Engineer: The target is a DUF302 domain-containing protein from Acetatifactor, possibly a single domain of it: MDRLAENQYKLDININQMKKVGFKFDHELEEYVYKFPVYKYNGIPLIFCKLGIDEDTKRIWFNVCDSNNILYSPYYYKEFGKNRIIPQIEKEILKVLNKLKATKVN

The starting nanobody is: QVQLQESGGGLVQPGGSLRLSCAASGDISNILQMGWYRQSPGKQRELVATISRSGITRHVYSVKGRFTISRENAKNAWYLQMNSLKPEDTGVYYCHALLRTTGPSWGQGTQVTVSS

Predicted structure:
């Protein structure tokens, strides 16, 4: 199964549209970001995705992090590739991409 | 694409200091955040510090007051000043950049060893 990667999707919306769908300005990154949970344990969100749009190309970038915005290491290292949580994370990211009506780049 | 090159690691006694450097090249205009992670023996890679494009810094609790992240925009470089080093700071330190286009990028790492 191919891993979901950044830059494979486009979403052509402007800042006003971003705000309407739930993007918020992230002061640390200085970018509009759509942040959503991708893994919960006992109802408590533990892992999040922060998703943004490249203004020039309209391509989507994202990162997977904990509640303190620290990168979730198992998502990014090959030695954790059989982690059962990763397919759940990617499923949730794909749900949000579909909800936002992002389109795949060929 | 961005290439990251670390330098400045080494062997130092407890209480000593080191300065790590990271130089970035390539498509650097896409960097949103810069930082340092470390990997201690037997542990997962963990955050040490970050600095945003606007200069907002964040340090993890275990290094606050001892480590300082900084940047030099003219050289597309960022630094980690490590003071009052402890044996538990021993590990491989990875330069890190969060890119708008592809997410995180990493250097190959530089070894820091703190021992008497």
């Amino acid at each position: 199964m191919d891993r979901l990667a950044e830059n494979q999707y486009k979403l052509d919306i402007n800042i006003n549209q971003m705000k309407k769908v739930g993007f918020k300005f992230d002061h640390e990154l200085e970018e509009y970001v759509y942040k959503f949970p991708v893994y919960k344990y006992n109802g408590i969100p533990l892992i999040f995705c922060k998703l943004g749009i490249d203004e020039d190309t309209k391509r989507i970038w994202f990162n997977v992090c904990d509640s303190n915005n620290i990168l979730y290491s198992p998502y990014y290292y090959k030695e954790f590739g059989k982690n059962r949580i990763i397919p759940q994370i990617e499923k949730e990211i794909l749900k949000v991409l579909n909800k936002l009506k992002a389109t795949k780049v060929n | 694409q961005v290439q990251l090159q670390e330098s400045g690691g080494g062997l130092v006694q407890p209480g000593g200091s080191l300065r790590l450097s990271c130089a970035a090249s390539g498509d650097i205009s896409n960097i949103l955040q810069m930082g340092w992670y470390r990997q201690s023996p037997g542990k997962q890679r963990e955050l040490v510090a970050t600095i945003s494009r606007s200069g907002i810094t964040r340090h993890v609790y275990s290094v606050k007051g001892r480590f300082t992240i900084s940047r030099e925009n003219a050289k597309n470089a960022w630094y980690l000043q490590m003071n009052s080093l402890k044996p538990e700071d021993t590990g491989v330190y990875y330069c890190h950049a969060l890119l708008r286009t592809t997410g995180p990028s990493w250097g190959q790492g530089t070894q820091v060893t703190v021992s008497s």

Where is the site?

Analyst: It spans the target's acidic stretch from H27 to E31, strand residues D54 and I60 to N63, helical A5, and parts of the region from N68 to F80. Numbering is sequential along each chain, without an antibody scheme. Structures and outcomes alike are computed rather than measured, with effects drawn from comparing scores of predicted interfaces.

Engineer: The first trial is L32Y+R53S+R100D, one mutation in each CDR. How does it fare?

Analyst: It comes out behind the start in the prediction. Neither design is placed reliably on the target, so contacts cannot explain why. The start remains the incumbent, the best design so far.

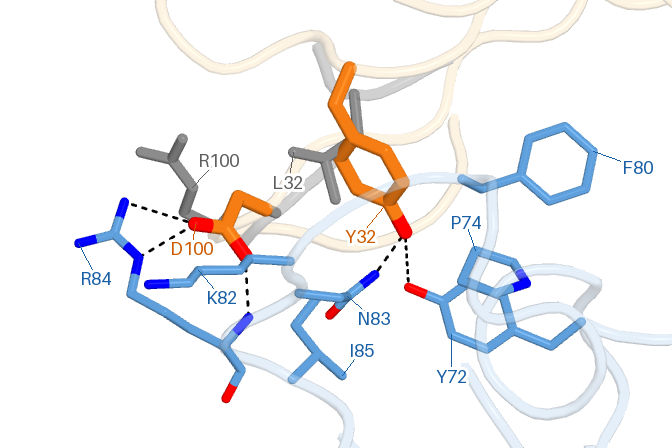
L32Y+R100D near target Y72, F80 and R84, with the old binder laid onto the new pose, old side chains gray, new ones orange and target residues blue. Here and below, any dashes link polar atoms that lie close in one sampled model; only those that persist from model to model count as bonds in the text.

Engineer: What about I56W, a larger, aromatic side chain in CDR2?

Analyst: The predicted effect is positive, and it becomes the incumbent. The nanobody now takes a defined position, but its W56 makes no consistent target contact, leaving the cause unclear.

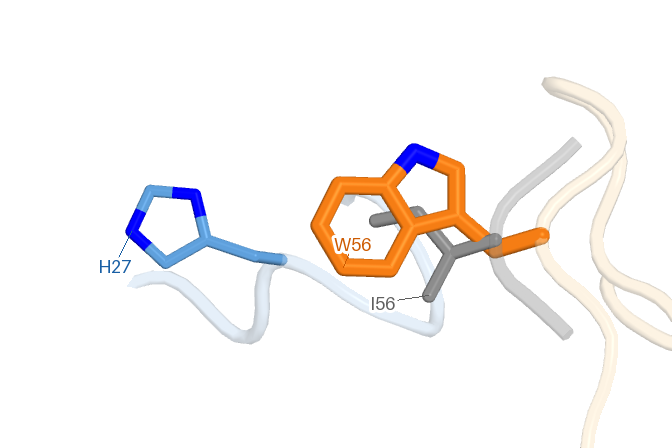
I56W beside target H27.

Engineer: And S54G+G103L, which adds a glycine to CDR2 and replaces one in CDR3?

Analyst: That is superior by the score, and both carry forward. Binder position 54 trades a hydrogen bond to target E30 for a backbone-to-backbone bond with E28. Binder G103 only grazes target W61 and F62, whereas L103 rests against A5. Elsewhere, binder S52 engages target E28 and binder T102 meets target A5, while binder Q33 and Y37 release target L29 and L71. This trial cannot divide the credit between the mutations.

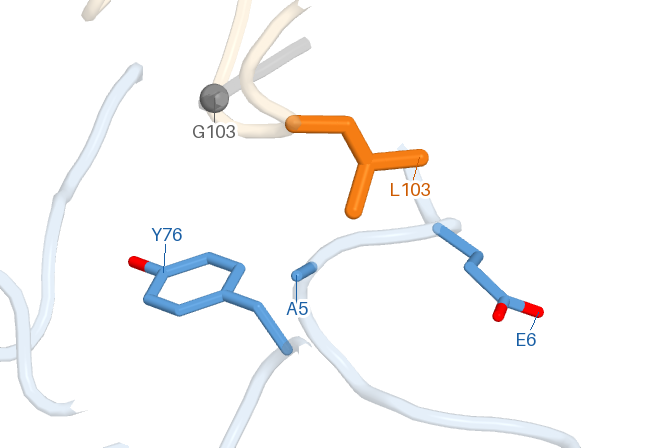
G103L near target A5, E6 and Y76, with the old binder laid onto the new pose.

Engineer: What does R100I do in CDR3?

Analyst: It falls far behind in the prediction. Binder R100 forms a salt bridge with target E31 and lies against W61. With isoleucine, no dependable placement remains, plausibly because a branched hydrocarbon cannot pair with the acid.

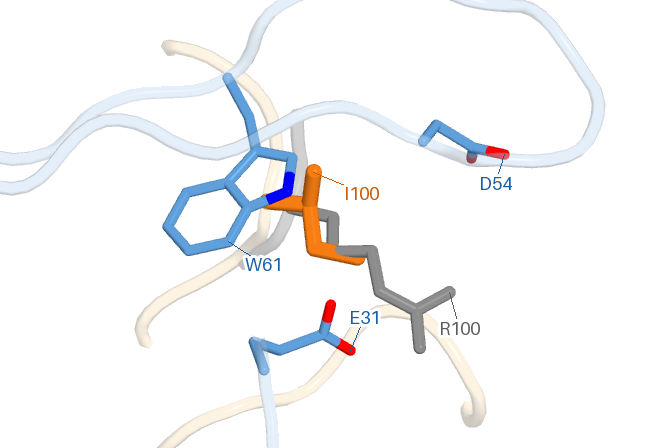
R100I laid onto the earlier pose, near target E31, D54 and W61.

Engineer: How about T102P in the same loop?

Analyst: It is inferior by the score. Proline keeps threonine's contacts with target A5 and F62 but loses the hydrogen bond to the F62 backbone. Having neither a hydroxyl nor a backbone NH to donate is probably the cost.

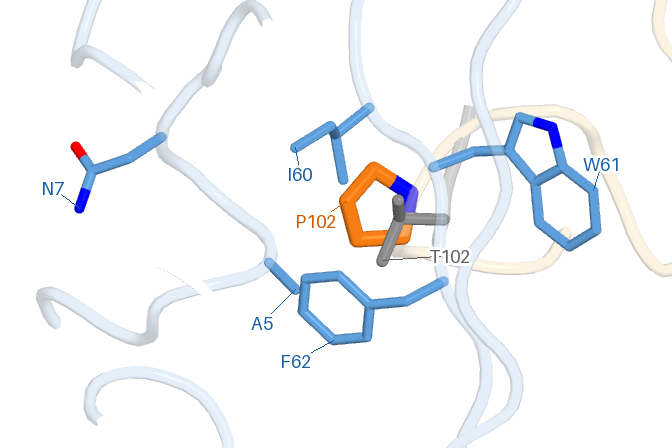
T102P with target A5, W61 and F62.

Engineer: What happens with R100K?

Analyst: It comes out ahead in the prediction and joins the incumbent. Lysine preserves the salt bridge to target E31 and the contact with W61, and also packs against E31. Binder L32 shifts from target E31 to L29, which binder R53 now touches too. Taken with R100I, this suggests the position needs a positive charge, with the slimmer lysine fitting better.

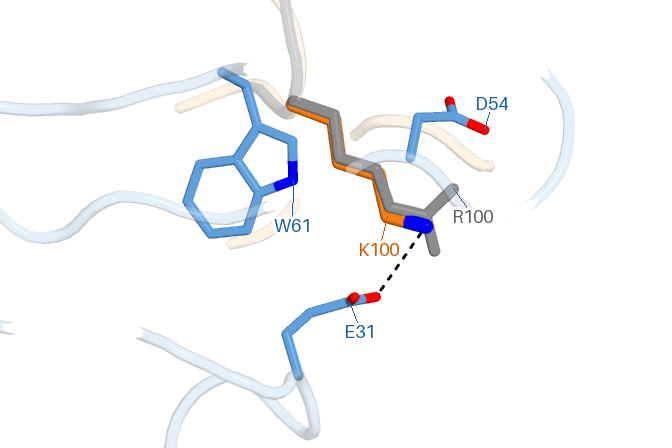
R100K with target E31, D54 and W61.

Engineer: And S52V+L103I+P104L, across CDR2 and CDR3?

Analyst: The predicted effect is strongly negative. Valine still touches target E28 but lacks serine's hydroxyl, and the bond to that backbone disappears. Isoleucine only brushes target A5, while leucine keeps proline's contact with Y76. Binder Y37 and R45 gain contacts around target Y77, but binder W106 loses its hydrogen bond there and binder L32 leaves target L29. No single mutation can be blamed.

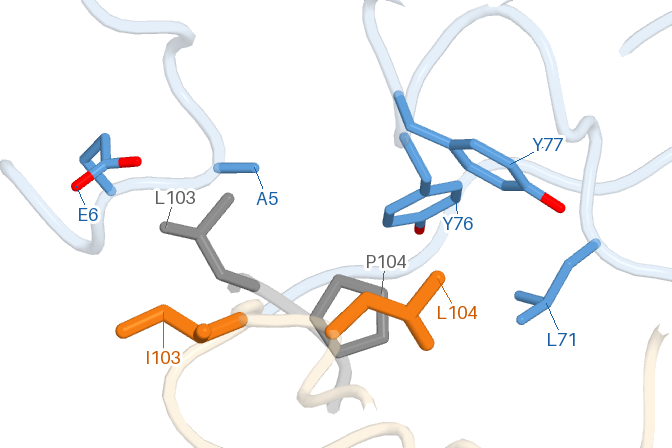
L103I+P104L with target A5, Y76 and Y77.

Engineer: How does L32F+R53S, in CDR1 and CDR2, compare?

Analyst: It is far inferior by the score, with no reliable placement. In the incumbent, L32 nestles against target L29 and W61. Binder R53 bonds backbone to backbone with target E28, touches L29 and E30, and forms a salt bridge with E31. Either added bulk or lost charge could be responsible.

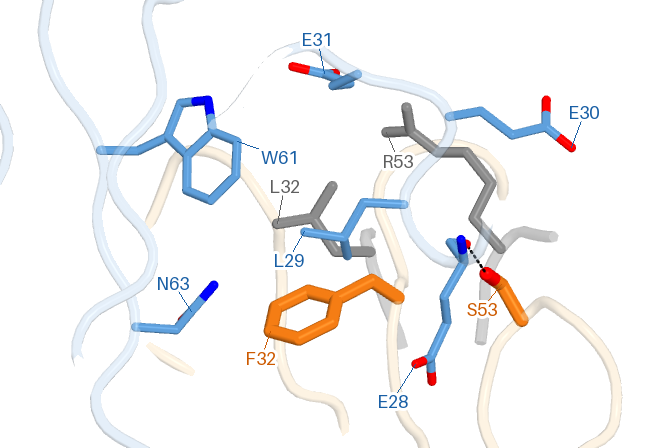
L32F+R53S with target E28 to E31 and W61.

Engineer: What about L32H+K100L?

Analyst: It trails by a wide margin in the prediction, and its position on the target becomes uncertain. Histidine brings polarity to a hydrophobic contact, while leucine cannot form the salt bridge to target E31. That echoes R100I, although neither mutation is isolated here.

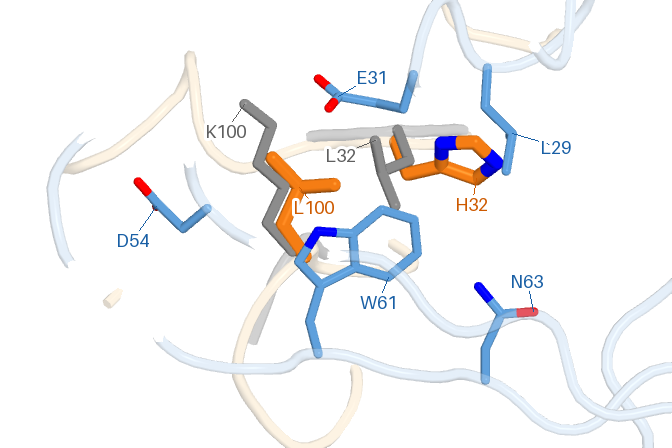
L32H+K100L laid onto the earlier pose, near target L29, E31 and W61.

Engineer: What does G54M do in CDR2?

Analyst: It has a large negative predicted effect. Methionine touches target E30, but glycine's backbone bond to E28 is gone. Binder S52 also loses its bond to target E28, and binder L32 and R53 leave target L29. New contacts with target E31 and Y77 do not compensate. The side chain seems to push the two loops out of register.

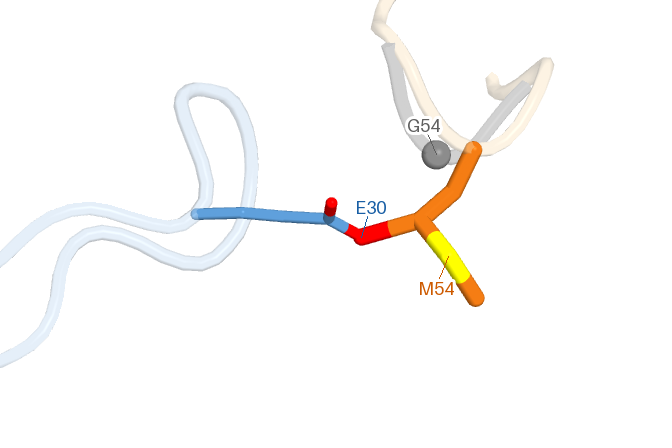
G54M beside target E30, with the old binder laid onto the new pose.

Engineer: And T102S, which removes a methyl group in CDR3?

Analyst: It is about level by the score, so the incumbent stays. In this incumbent, threonine bonds to the backbone of target A5 and packs against A5 and F62. Serine keeps the A5 packing and bonds to the F62 backbone instead. The methyl looks dispensable.

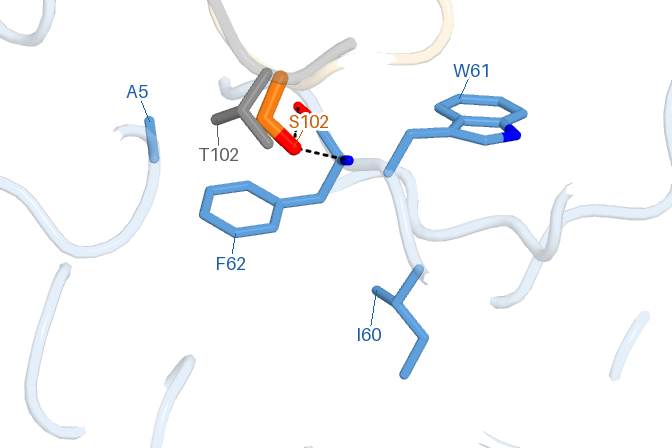
T102S with target A5, W61 and F62.

Engineer: How does G54Y fare?

Analyst: The prediction puts it far behind, without a trustworthy placement. A bulky ring probably cannot fit where glycine brings the binder's backbone up to target E28.

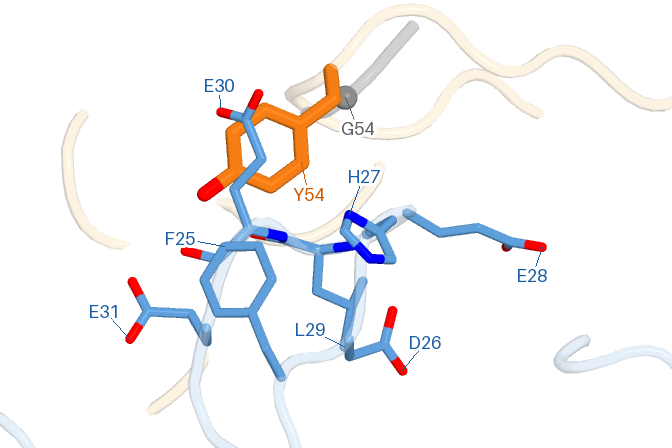
G54Y laid onto the earlier pose, near target F25 to E31.

Engineer: What about L32W+W56Y+L103K, spanning all three CDRs?

Analyst: By the score it is much inferior, and no clear arrangement emerges. In the incumbent, these positions touch target L29 and W61, E28, and A5, respectively. Crowding at 32, a smaller ring at 56 or a charge at 103 might each contribute.

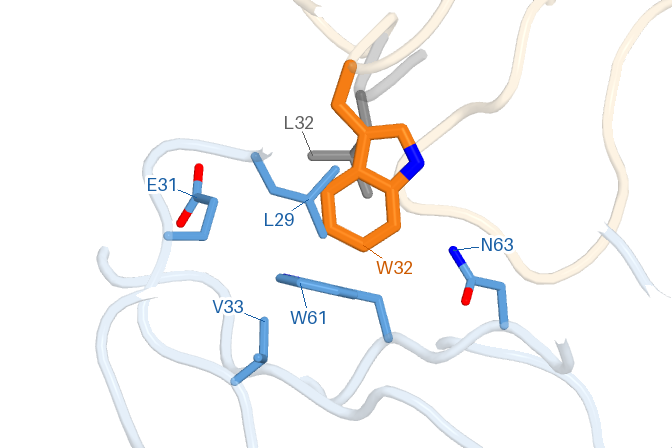
L32W with target L29, E31 and W61.

Engineer: And N30L+T102S+P104T, in CDR1 and CDR3?

Analyst: The predicted effect is positive, and all three enter the incumbent. Binder position 30 has no lasting target contact before or after. Binder S102 again moves a hydrogen bond from target A5 to F62. Binder T104 retains proline's packing against target Y76 and adds a hydrogen bond to Y77. Since T102S alone is neutral, that new bond is a plausible explanation, but P104T is not isolated.

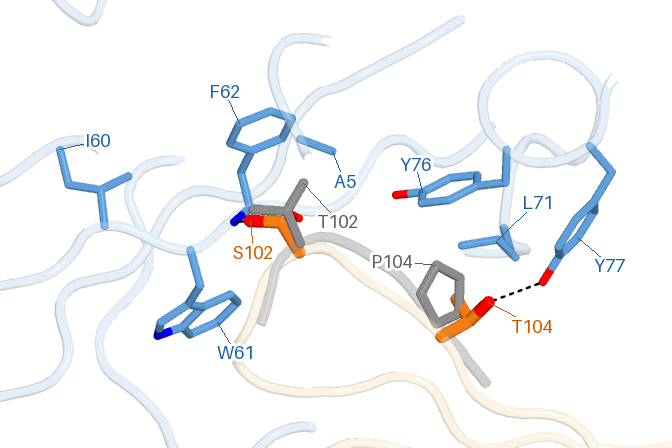
T102S+P104T with target A5, F62, Y76 and Y77.

Engineer: What comes of G54D+S102L?

Analyst: It lands far behind in the prediction, with no dependable placement. Aspartate puts a negative side chain near the target's glutamates, and leucine removes the hydroxyl beside the backbone of target F62. Either could hurt.

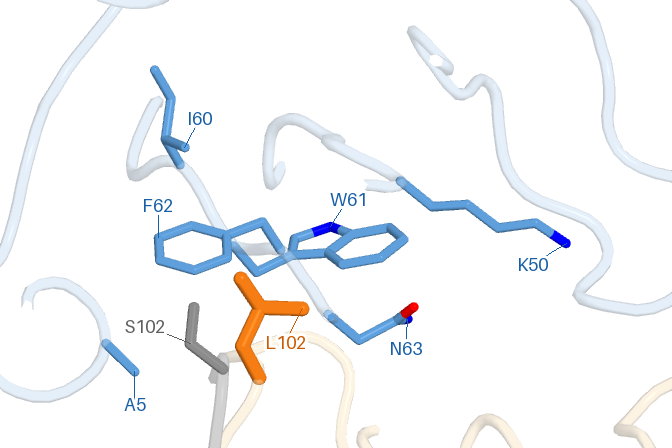
S102L laid onto the earlier pose, near target A5, W61 and F62.

Engineer: What about G54S, restoring the starting residue?

Analyst: It is far inferior by the score. Even serine leaves the nanobody without a reliable position. Together with methionine and tyrosine, this suggests that pairing with target E28 needs glycine's small size or backbone freedom.

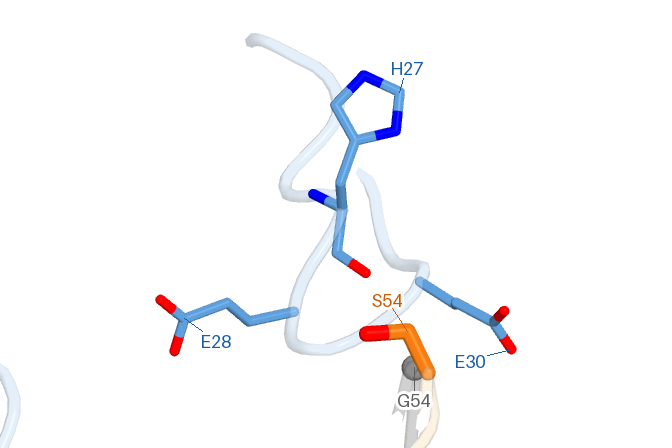
G54S laid onto the earlier pose, near target H27, E28 and E30.

Engineer: And R53S by itself?

Analyst: The predicted effect is large and negative, and the placement becomes uncertain. Serine could still offer its backbone to target E28, so the likely loss is arginine's salt bridge to E31 and its reach across L29 and E30. This mutation could therefore account for the L32F+R53S result, leaving phenylalanine's effect unknown.

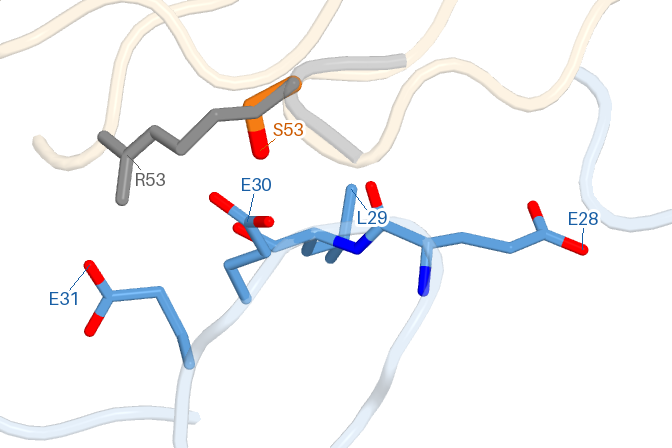
R53S laid onto the earlier pose, near target E28 to E31.

Engineer: Which design is best overall?

Analyst: The incumbent, N30L+S54G+I56W+R100K+T102S+G103L+P104T, is far superior to the start by the score, although its interface is predicted with only moderate confidence. Its sequence is: QVQLQESGGGLVQPGGSLRLSCAASGDISLILQMGWYRQSPGKQRELVATISRGGWTRHVYSVKGRFTISRENAKNAWYLQMNSLKPEDTGVYYCHALLKTSLTSWGQGTQVTVSS

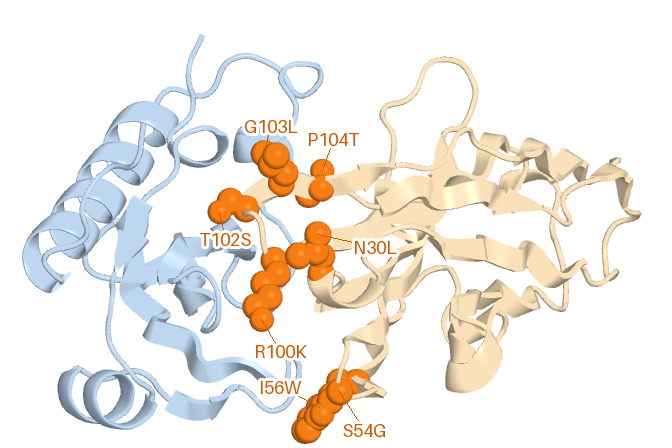
The whole final complex, with the target pale blue, the binder pale orange and side chains that differ from the start as orange spheres.

Engineer: What does this target want from a binder?

Analyst: The predictions favor a CDR2 that hydrogen-bonds to the backbone of target E28 through S52, R53 and a glycine at 54, with binder W56 and R58 also engaging that glutamate. They favor two positive charges at target E31, from arginine at binder position 53 and preferably lysine at 100.

In CDR3, small hydroxyl side chains at 102 and 104 appear to suit the target's F62 backbone and Y77. Binder leucines supply the packing, with 32 against target L29 and W61 and 103 against target A5, though both are varied only in combinations. Binder Q44, L47, H96, L98 and W106 complete the modelled interface, but their preferences are untested.

The predictions argue against any side chain at binder position 54, losing the charge at 53 or 100, and proline at 102.